Side-chain swaps in a minibinder against Cu-Zn superoxide dismutase

The target is the Cu-Zn superoxide dismutase from Xanthomonadaceae.

Target sequence: MALLALAACSSDGGNKQLSVAGVSSYPASAVVKLEAKSGSQVAGELHVLSEGAGIRLRGQVSGLTANGVHAFHIHEKGDCSAADGTSAGGHFNPTAQPHGRSARGAHHLGDQDNLRANAKGVAAVDALFPGVSLGDGAVSDALGKAVIIHAGEDDYHSQPTGNAGGRIACGVIGRR

Starting binder sequence: QLQIEAFLIPDESGDSFILFQDPDDDVHMFKFDGLDPTEDNLVSEYINGEEIPAEDLPPEDREILRAILEELRQQ

The two are predicted to dock like this:
């Protein structure tokens, strides 16, 4: 009786049978509020926390191309005033390294793996930037720098930008 | 059963958010009016950026919310 009832509940609903593995608290010390650039509809809010010898950005980005792959970097200037995002300058690169792939050899401190949007044009962001600090005044300090999302994908090797294309969102890393 | 991990994000505005991605890659965010999330201070859910008021939450998402809040209380 109980086994049949359990099996019927499991199979009849057609529901996802989801359970919660854990809930982590993420008391972010900074936030990035993304502004649409170059006529895009990209929007999002990323929360920033120091983690080990780096920072982690977590949040979501909407208004991306459905199933799109988009380059995602920290840029050297916290200036999102230009309509095309160019006021943010180049990649955050205080260590004077060539463009590359984070945690896979030489790279800009602001380099990061591409975001992947779902079929609805939304990406969940969970990005560790190793070696980047927050609010300590070091050369690695990303507070007051900008996050840029690009129209194209980062190829992880073309200099100096990974051939990522135009800038479709910009947001300053600011304390909250 | 498939498992999710959720993230509680307290905000300086006094709101809080619980974010997770389900196995179908849908991105969910619950918004709460308060830093200590409960069913009573739930404002809305965003599914892939689309807002659903708390009173209209899908039943399956309400079950997920209760499981998340129960897990949070045990930590």
């Amino acid at each position: 009786m109980a086994l049949l009832a359990l099996a019927a509940c499991s199979s009849d609903g057609g529901n996802k049978q989801l359970s919660v593995a854990g809930v982590s608290s993420y008391p972010a010390s900074a936030v990035v509020k993304l502004e649409a650039k170059s006529g895009s509809q990209v929007a999002g809010e990323l929360h920033v926390l120091s983690e080990g010898a780096g920072i982690r950005l977590r949040g979501q980005v909407s208004g991306l191309t459905a199933n799109g792959v988009h380059a995602f970097h920290i840029h050297e200037k916290g200036d999102c005033s230009a309509a095309d995002g160019t006021s943010a300058g180049g990649h955050f690169n205080p260590t004077a390294q060539p463009h590359g792939r984070s945690a896979r050899g030489a790279h800009h401190l602001g380099d990061q793996d591409n975001l992947r949007a779902n079929a609805k044009g939304v990406a969940a962001v969970d990005a560790l930037f190793p070696g980047v600090s927050l609010g300590d005044g070091a050369v690695s300090d990303a507070l007051g720098k900008a996050v840029i999302i690009h129209a194209g994908e980062d190829d992880y090797h073309s200099q100096p930008t990974g051939n990522a294309g135009g800038r479709i969102a910009c947001g300053v890393i600011g304390r909250r | 059963q498939l498992q999710i991990e959720a993230f509680l994000i307290p905000d300086e505005s006094g709101d809080s958010f619980i974010l997770f991605q389900d196995p179908d890659d849908d991105v969910h965010m619950f918004k709460f009016d308060g830093l200590d999330p409960t069913e009573d201070n739930l404002v809305s859910e965003y599914i892939n950026g689309e807002e659903i008021p708390a009173e209209d939450l899908p039943p399956e998402d309400r079950e997920i919310l209760r499981a998340i809040l129960e897990e949070l209380r045990q930590q």

All structures and binding changes described here are computational predictions, not experimental observations.

Trial 1 makes the swap F17Y in the starting binder, for a predicted gain in binding. Phe17, on the binder's third strand, has no lasting contact with the target, whereas Tyr17 rests against target His47. Binder residues Phe7, Leu8 and Ile9 also pick up contacts with target Tyr26, Ser25 and Arg58, respectively. The gain may therefore reflect a better seating of the ring and the neighboring strand. This variant becomes the current lead.

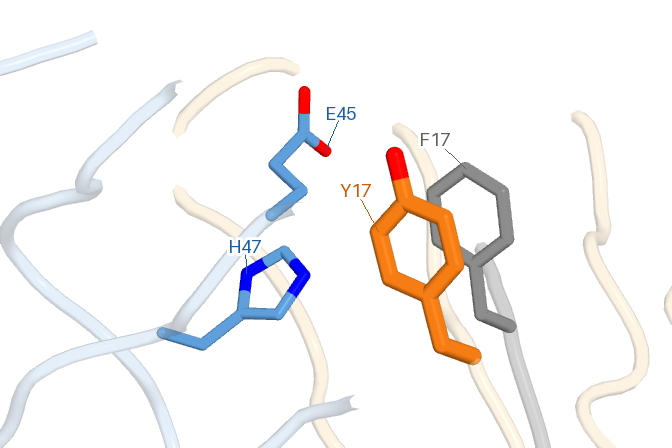
The F17Y swap, with the old side chain in gray, the new one in orange, and target Glu45 and His47 in blue. In every panel, a dashed line is a polar contact in that particular model; the discussion ignores those that don't recur across predictions.

Trial 2 introduces I4V, and predicted binding is essentially unchanged. Ile4, on the binder's first strand, makes backbone hydrogen bonds with target Ser19 and Ala21 and leans on target Val20. The shorter valine keeps the bonds but no longer reaches Val20, apparently at little cost. The current lead retains Ile4.

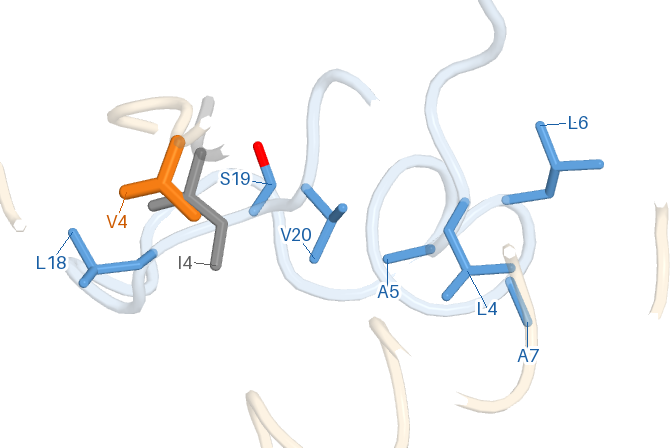
The I4V swap, shown with target residues including Leu18, Ser19 and Val20.

Trial 3 combines I4F with M29E, and predicted affinity increases greatly. Phe4 preserves the backbone bonds of Ile4 and spreads its larger side chain across target Leu18, Ser19 and Val20. On the fourth strand, Met29 only grazes target Gln60, while Glu29 forms a hydrogen bond with target His47. Binder Leu19 also gains contact with target His47 and Arg58, and binder Tyr17 with target Arg176. Both fuller burial of a nonpolar patch and a polar partner for the histidine could contribute, but the trial cannot separate them. Both swaps enter the current lead.

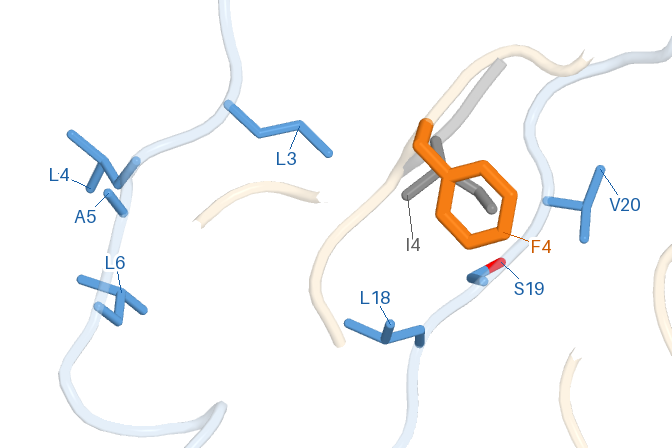
The I4F swap, with Leu18, Ser19 and Val20 among the target residues drawn.

Trial 4 pairs D22G with N48M, giving a large predicted loss. Asn48, in a binder loop, hydrogen-bonds to target Asn118 and lies against target Lys120 and Val122. Methionine keeps the packing but lacks the amide that makes the bond, and the backbone bond from binder Gly49 to target Gln60 also disappears. Asp22, on the third strand, has only a marginal contact with target Leu18 to lose, although glycine could loosen that strand. Either swap may be responsible, and neither is kept.

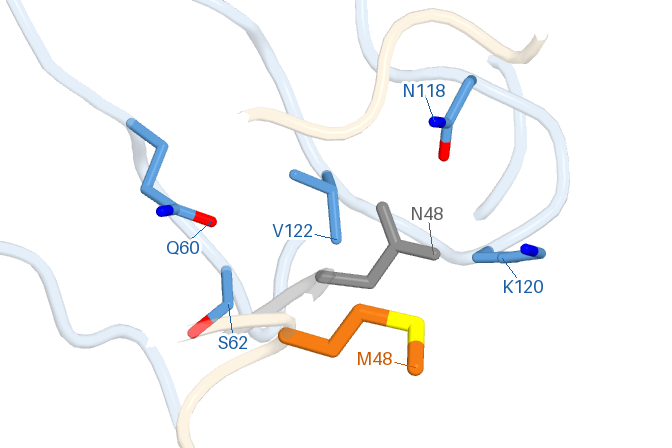
The N48M swap near target Gln60, Asn118, Lys120 and Val122.

Trial 5 tests E71V, which leaves predicted affinity about where it was. Glu71, on the binder's helix, touches target Val20, Gly22 and Val23. Val71 gives up the glycine but still meets both valines, suggesting that this nonpolar surface has no need of the charge. The current lead stays as it is.

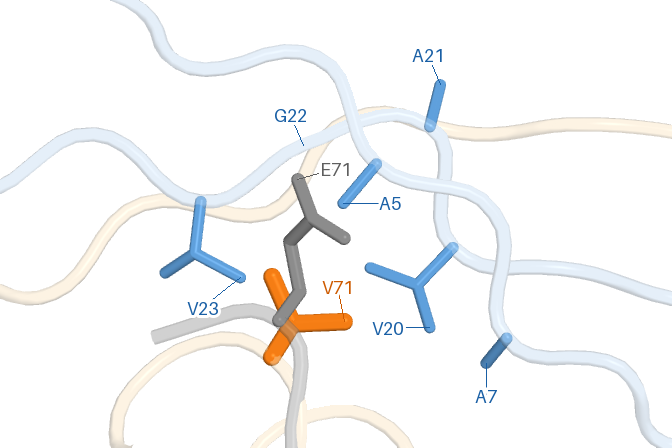
The E71V swap beside target Val20, Ala21, Gly22 and Val23.

In trial 6, V27P together with A67Q is predicted to weaken binding. Pro27 touches the same target residues as Val27, namely Gln60, Val122 and Ala124. On the helix, Ala67 scarcely reaches target Val20, whereas Gln67 hydrogen-bonds to the backbone of target Leu18 and Val20. These contacts do not explain the loss. One possibility is that proline, which has no backbone NH and restricted geometry, strains the fourth strand. The pair is discarded.

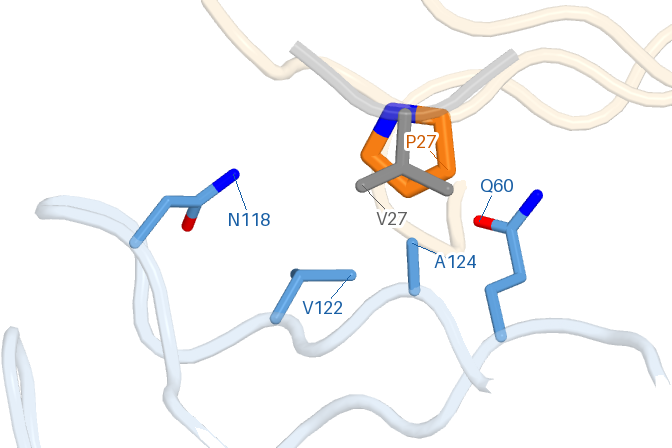
The V27P swap with target Gln60, Asn118, Val122 and Ala124.

Trial 7 makes the swap D15L, with no appreciable change in predicted binding. Neither aspartate nor leucine at this third-strand position stays in contact with the target, so the new hydrophobic side chain presumably has nothing there to cover. Asp15 remains.

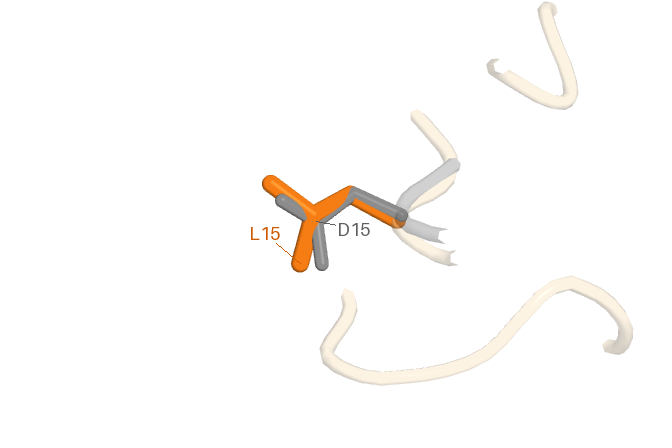
The D15L swap, with no target residue near enough to be drawn.

Trial 8 joins D11I and E60T, and predicted binding is reduced. Asp11, on the second strand, forms a salt bridge with target Arg176. Isoleucine still touches the arginine but cannot pair with its charge. Nearby, binder Glu12 loses its backbone bond to target Ala28 and its contact with target Ser29, and binder Ser13 parts from Arg176. Since helix position 60 engages the target in neither form, D11I is the likelier cause, though it is not tested alone. Both swaps are dropped.

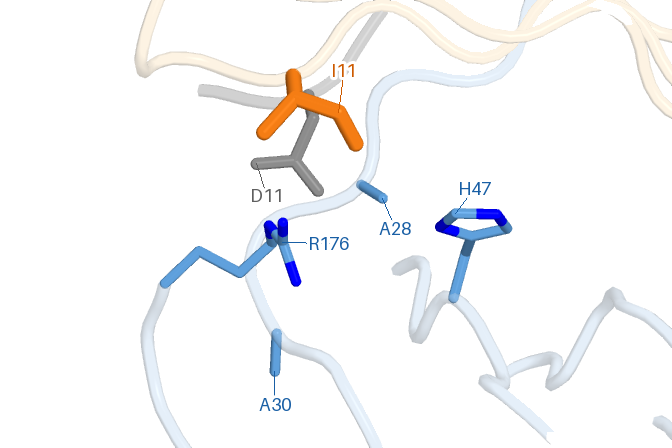
The D11I swap with target Ala28, Ala30, His47 and Arg176.

Trial 9 applies F4V and I68W, a combination that is expected to hurt binding. Val4 keeps the backbone bonds but surrenders the ring's contacts with target Leu18, Ser19 and Val20. On the helix, Trp68 reaches target Val23 in addition to the Val20 that Ile68 touches, while binder Ala6 loses contact with Val23. Bulk on the helix may be a poor substitute for the ring on the strand, or the tryptophan may itself crowd the site. The current lead keeps Phe4 and Ile68.

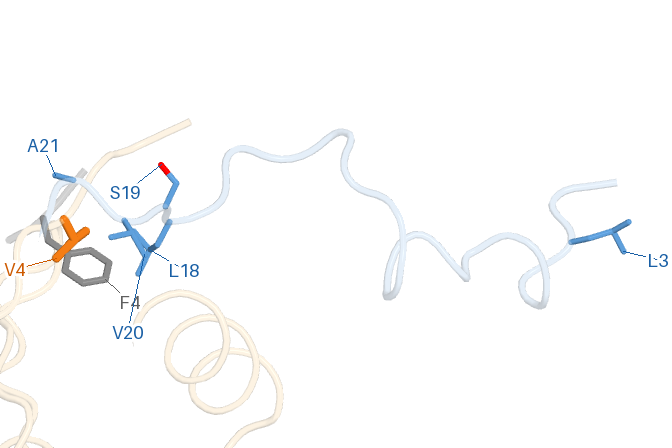
The F4V swap near target Leu18, Ser19, Val20 and Ala21.

Trial 10 brings in L19I and D24E, and predicted affinity holds roughly steady. Leu19, on the third strand, lies against target His47 and Arg58, while Ile19 reaches only Arg58. Loop position 24 makes no persistent target contact with either acid. The histidine contact seems dispensable here, perhaps because binder Tyr17 and Glu29 still engage that residue. Neither swap is adopted.

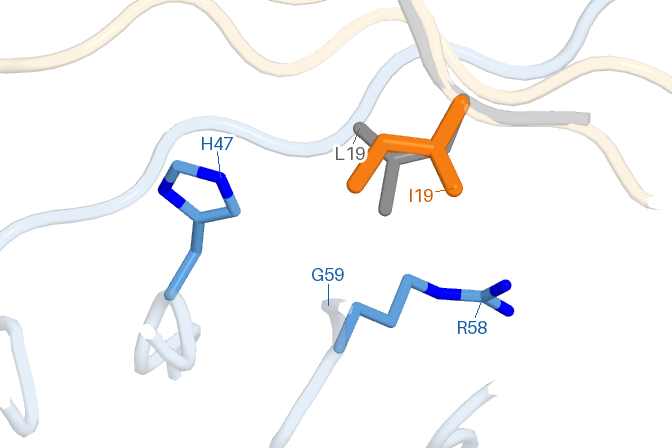
The L19I swap with target His47, Arg58 and Gly59.

In trial 11, P58S is predicted to be about neutral for binding. This binder loop position has no stable contact with the target as either proline or serine. A contact appears elsewhere, between binder Gln75 and target Val23, without evident benefit. Pro58 stays.

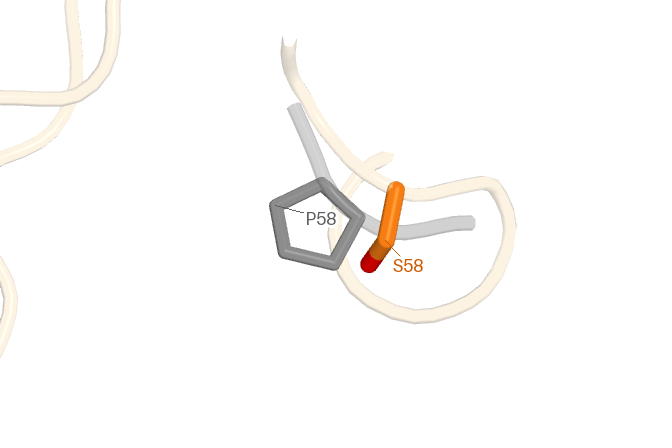
The P58S swap, with no target residue close enough to appear.

Trial 12 combines E12D with L19P, and predicted affinity decreases. In its loop, Asp12 reproduces what Glu12 does, bonding through the backbone to target Ala28 and touching target Ser29. Pro19 keeps target Arg58 but loses target His47. Because Ile19 loses the same contact without penalty, distortion of the sheet by proline is a more plausible explanation. Consistent with that inference, binder Tyr17 lets go of target Arg176, and binder Phe7 of target Ser24. The pair is not carried forward.

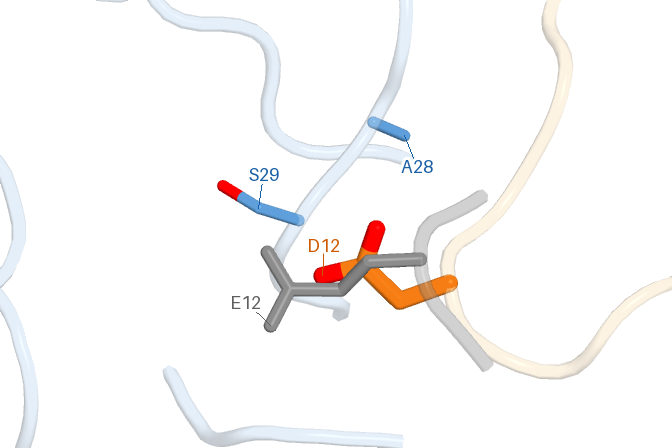
The E12D swap beside target Ala28 and Ser29.

Trial 13 pairs Y46V with A67L, which is predicted to strengthen binding. Tyr46, on the fifth strand, merely brushes target Gln60, whereas Val46 sits against it and makes a backbone hydrogen bond to it. Valine suits strands, and its smaller size may let this one approach more closely. On the helix, Leu67 makes only glancing contact with target Leu18 and Val20, little more than Ala67 does. The contacts point toward position 46, but the swaps are not tested apart. Both join the current lead.

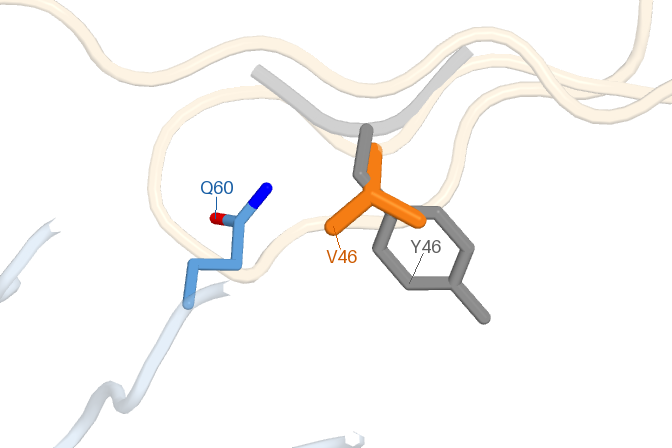
The Y46V swap next to target Gln60.

Trial 14 tests Y17F, and predicted binding is much the same. Phe17 loses the tyrosine's hydrogen bond to target Arg176, but its ring still touches that residue and target His47, unlike Phe17 in the starting binder. With the other swaps present, ring placement appears to matter more than the hydroxyl. The current lead keeps Tyr17.

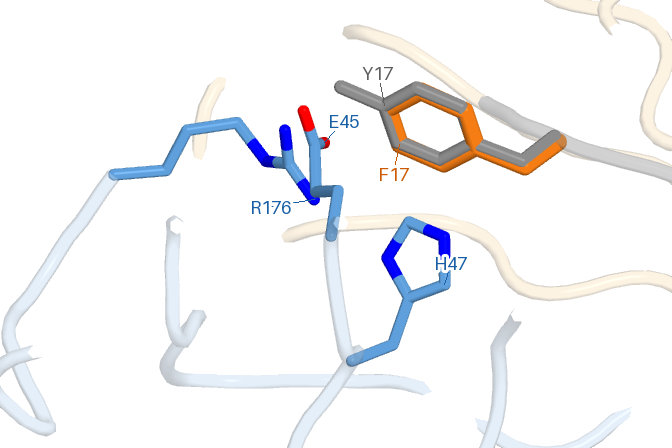
The Y17F swap with target Glu45, His47 and Arg176.

Trial 15 introduces V46I, with neither a clear predicted gain nor a loss. Isoleucine, β-branched like valine, preserves both the packing and the backbone bond with target Gln60. Binder Asn48 loses its contact with target Val122, seemingly at little cost. Val46 is retained.

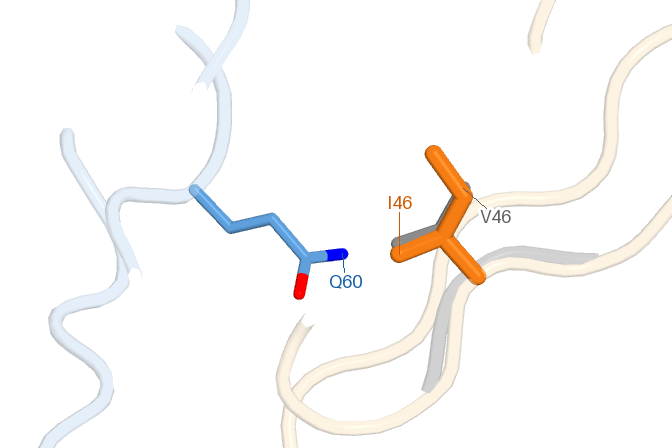
The V46I swap next to target Gln60.

The best design overall comes from trial 13. It carries I4F, F17Y, M29E, Y46V and A67L, its interface is modelled with confidence, and its predicted binding is greatly improved over the start.

Final binder sequence: QLQFEAFLIPDESGDSYILFQDPDDDVHEFKFDGLDPTEDNLVSEVINGEEIPAEDLPPEDREILRLILEELRQQ

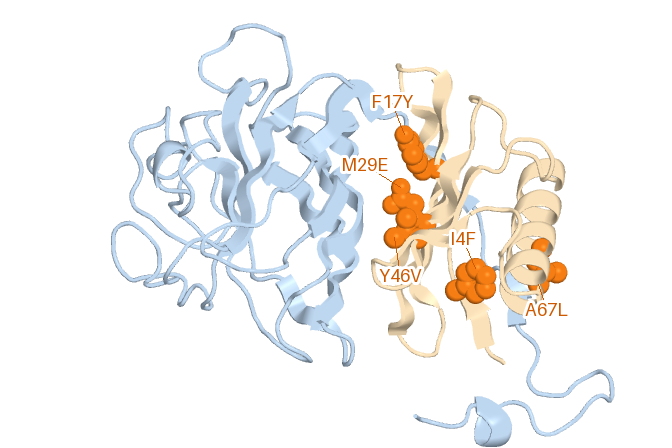
The whole final complex, with the target in pale blue, the binder in pale orange, and side chains that differ from the start as orange spheres.

The predictions favor a binder that pairs backbone to backbone with the target stretch from Gln17 to Ala28, here through binder positions 2, 4, 6, 8, 10 and 12. Along that stretch, target Leu18, Val20 and Val23 offer a nonpolar surface, which the favored designs cover with binder Phe4 and the side of the helix. Around target His47 and Arg58, they place an aromatic ring at binder position 17, leucine or isoleucine at 19, and a hydrogen-bonding glutamate at 29. They also offer Asp11 to the charge of target Arg176, Asn48 to target Asn118, Val27 to target Val122 and Ala124, and valine or isoleucine at 46 to target Gln60.

The predictions argue against proline or glycine in the binder strands tested, against nonpolar replacements for Asp11 or Asn48, and against trading the ring at position 4 for bulk at 68. Each of these cautions is inferred from paired swaps. Lone swaps at positions that do not touch the target, such as 15 and 58, are expected to make little difference.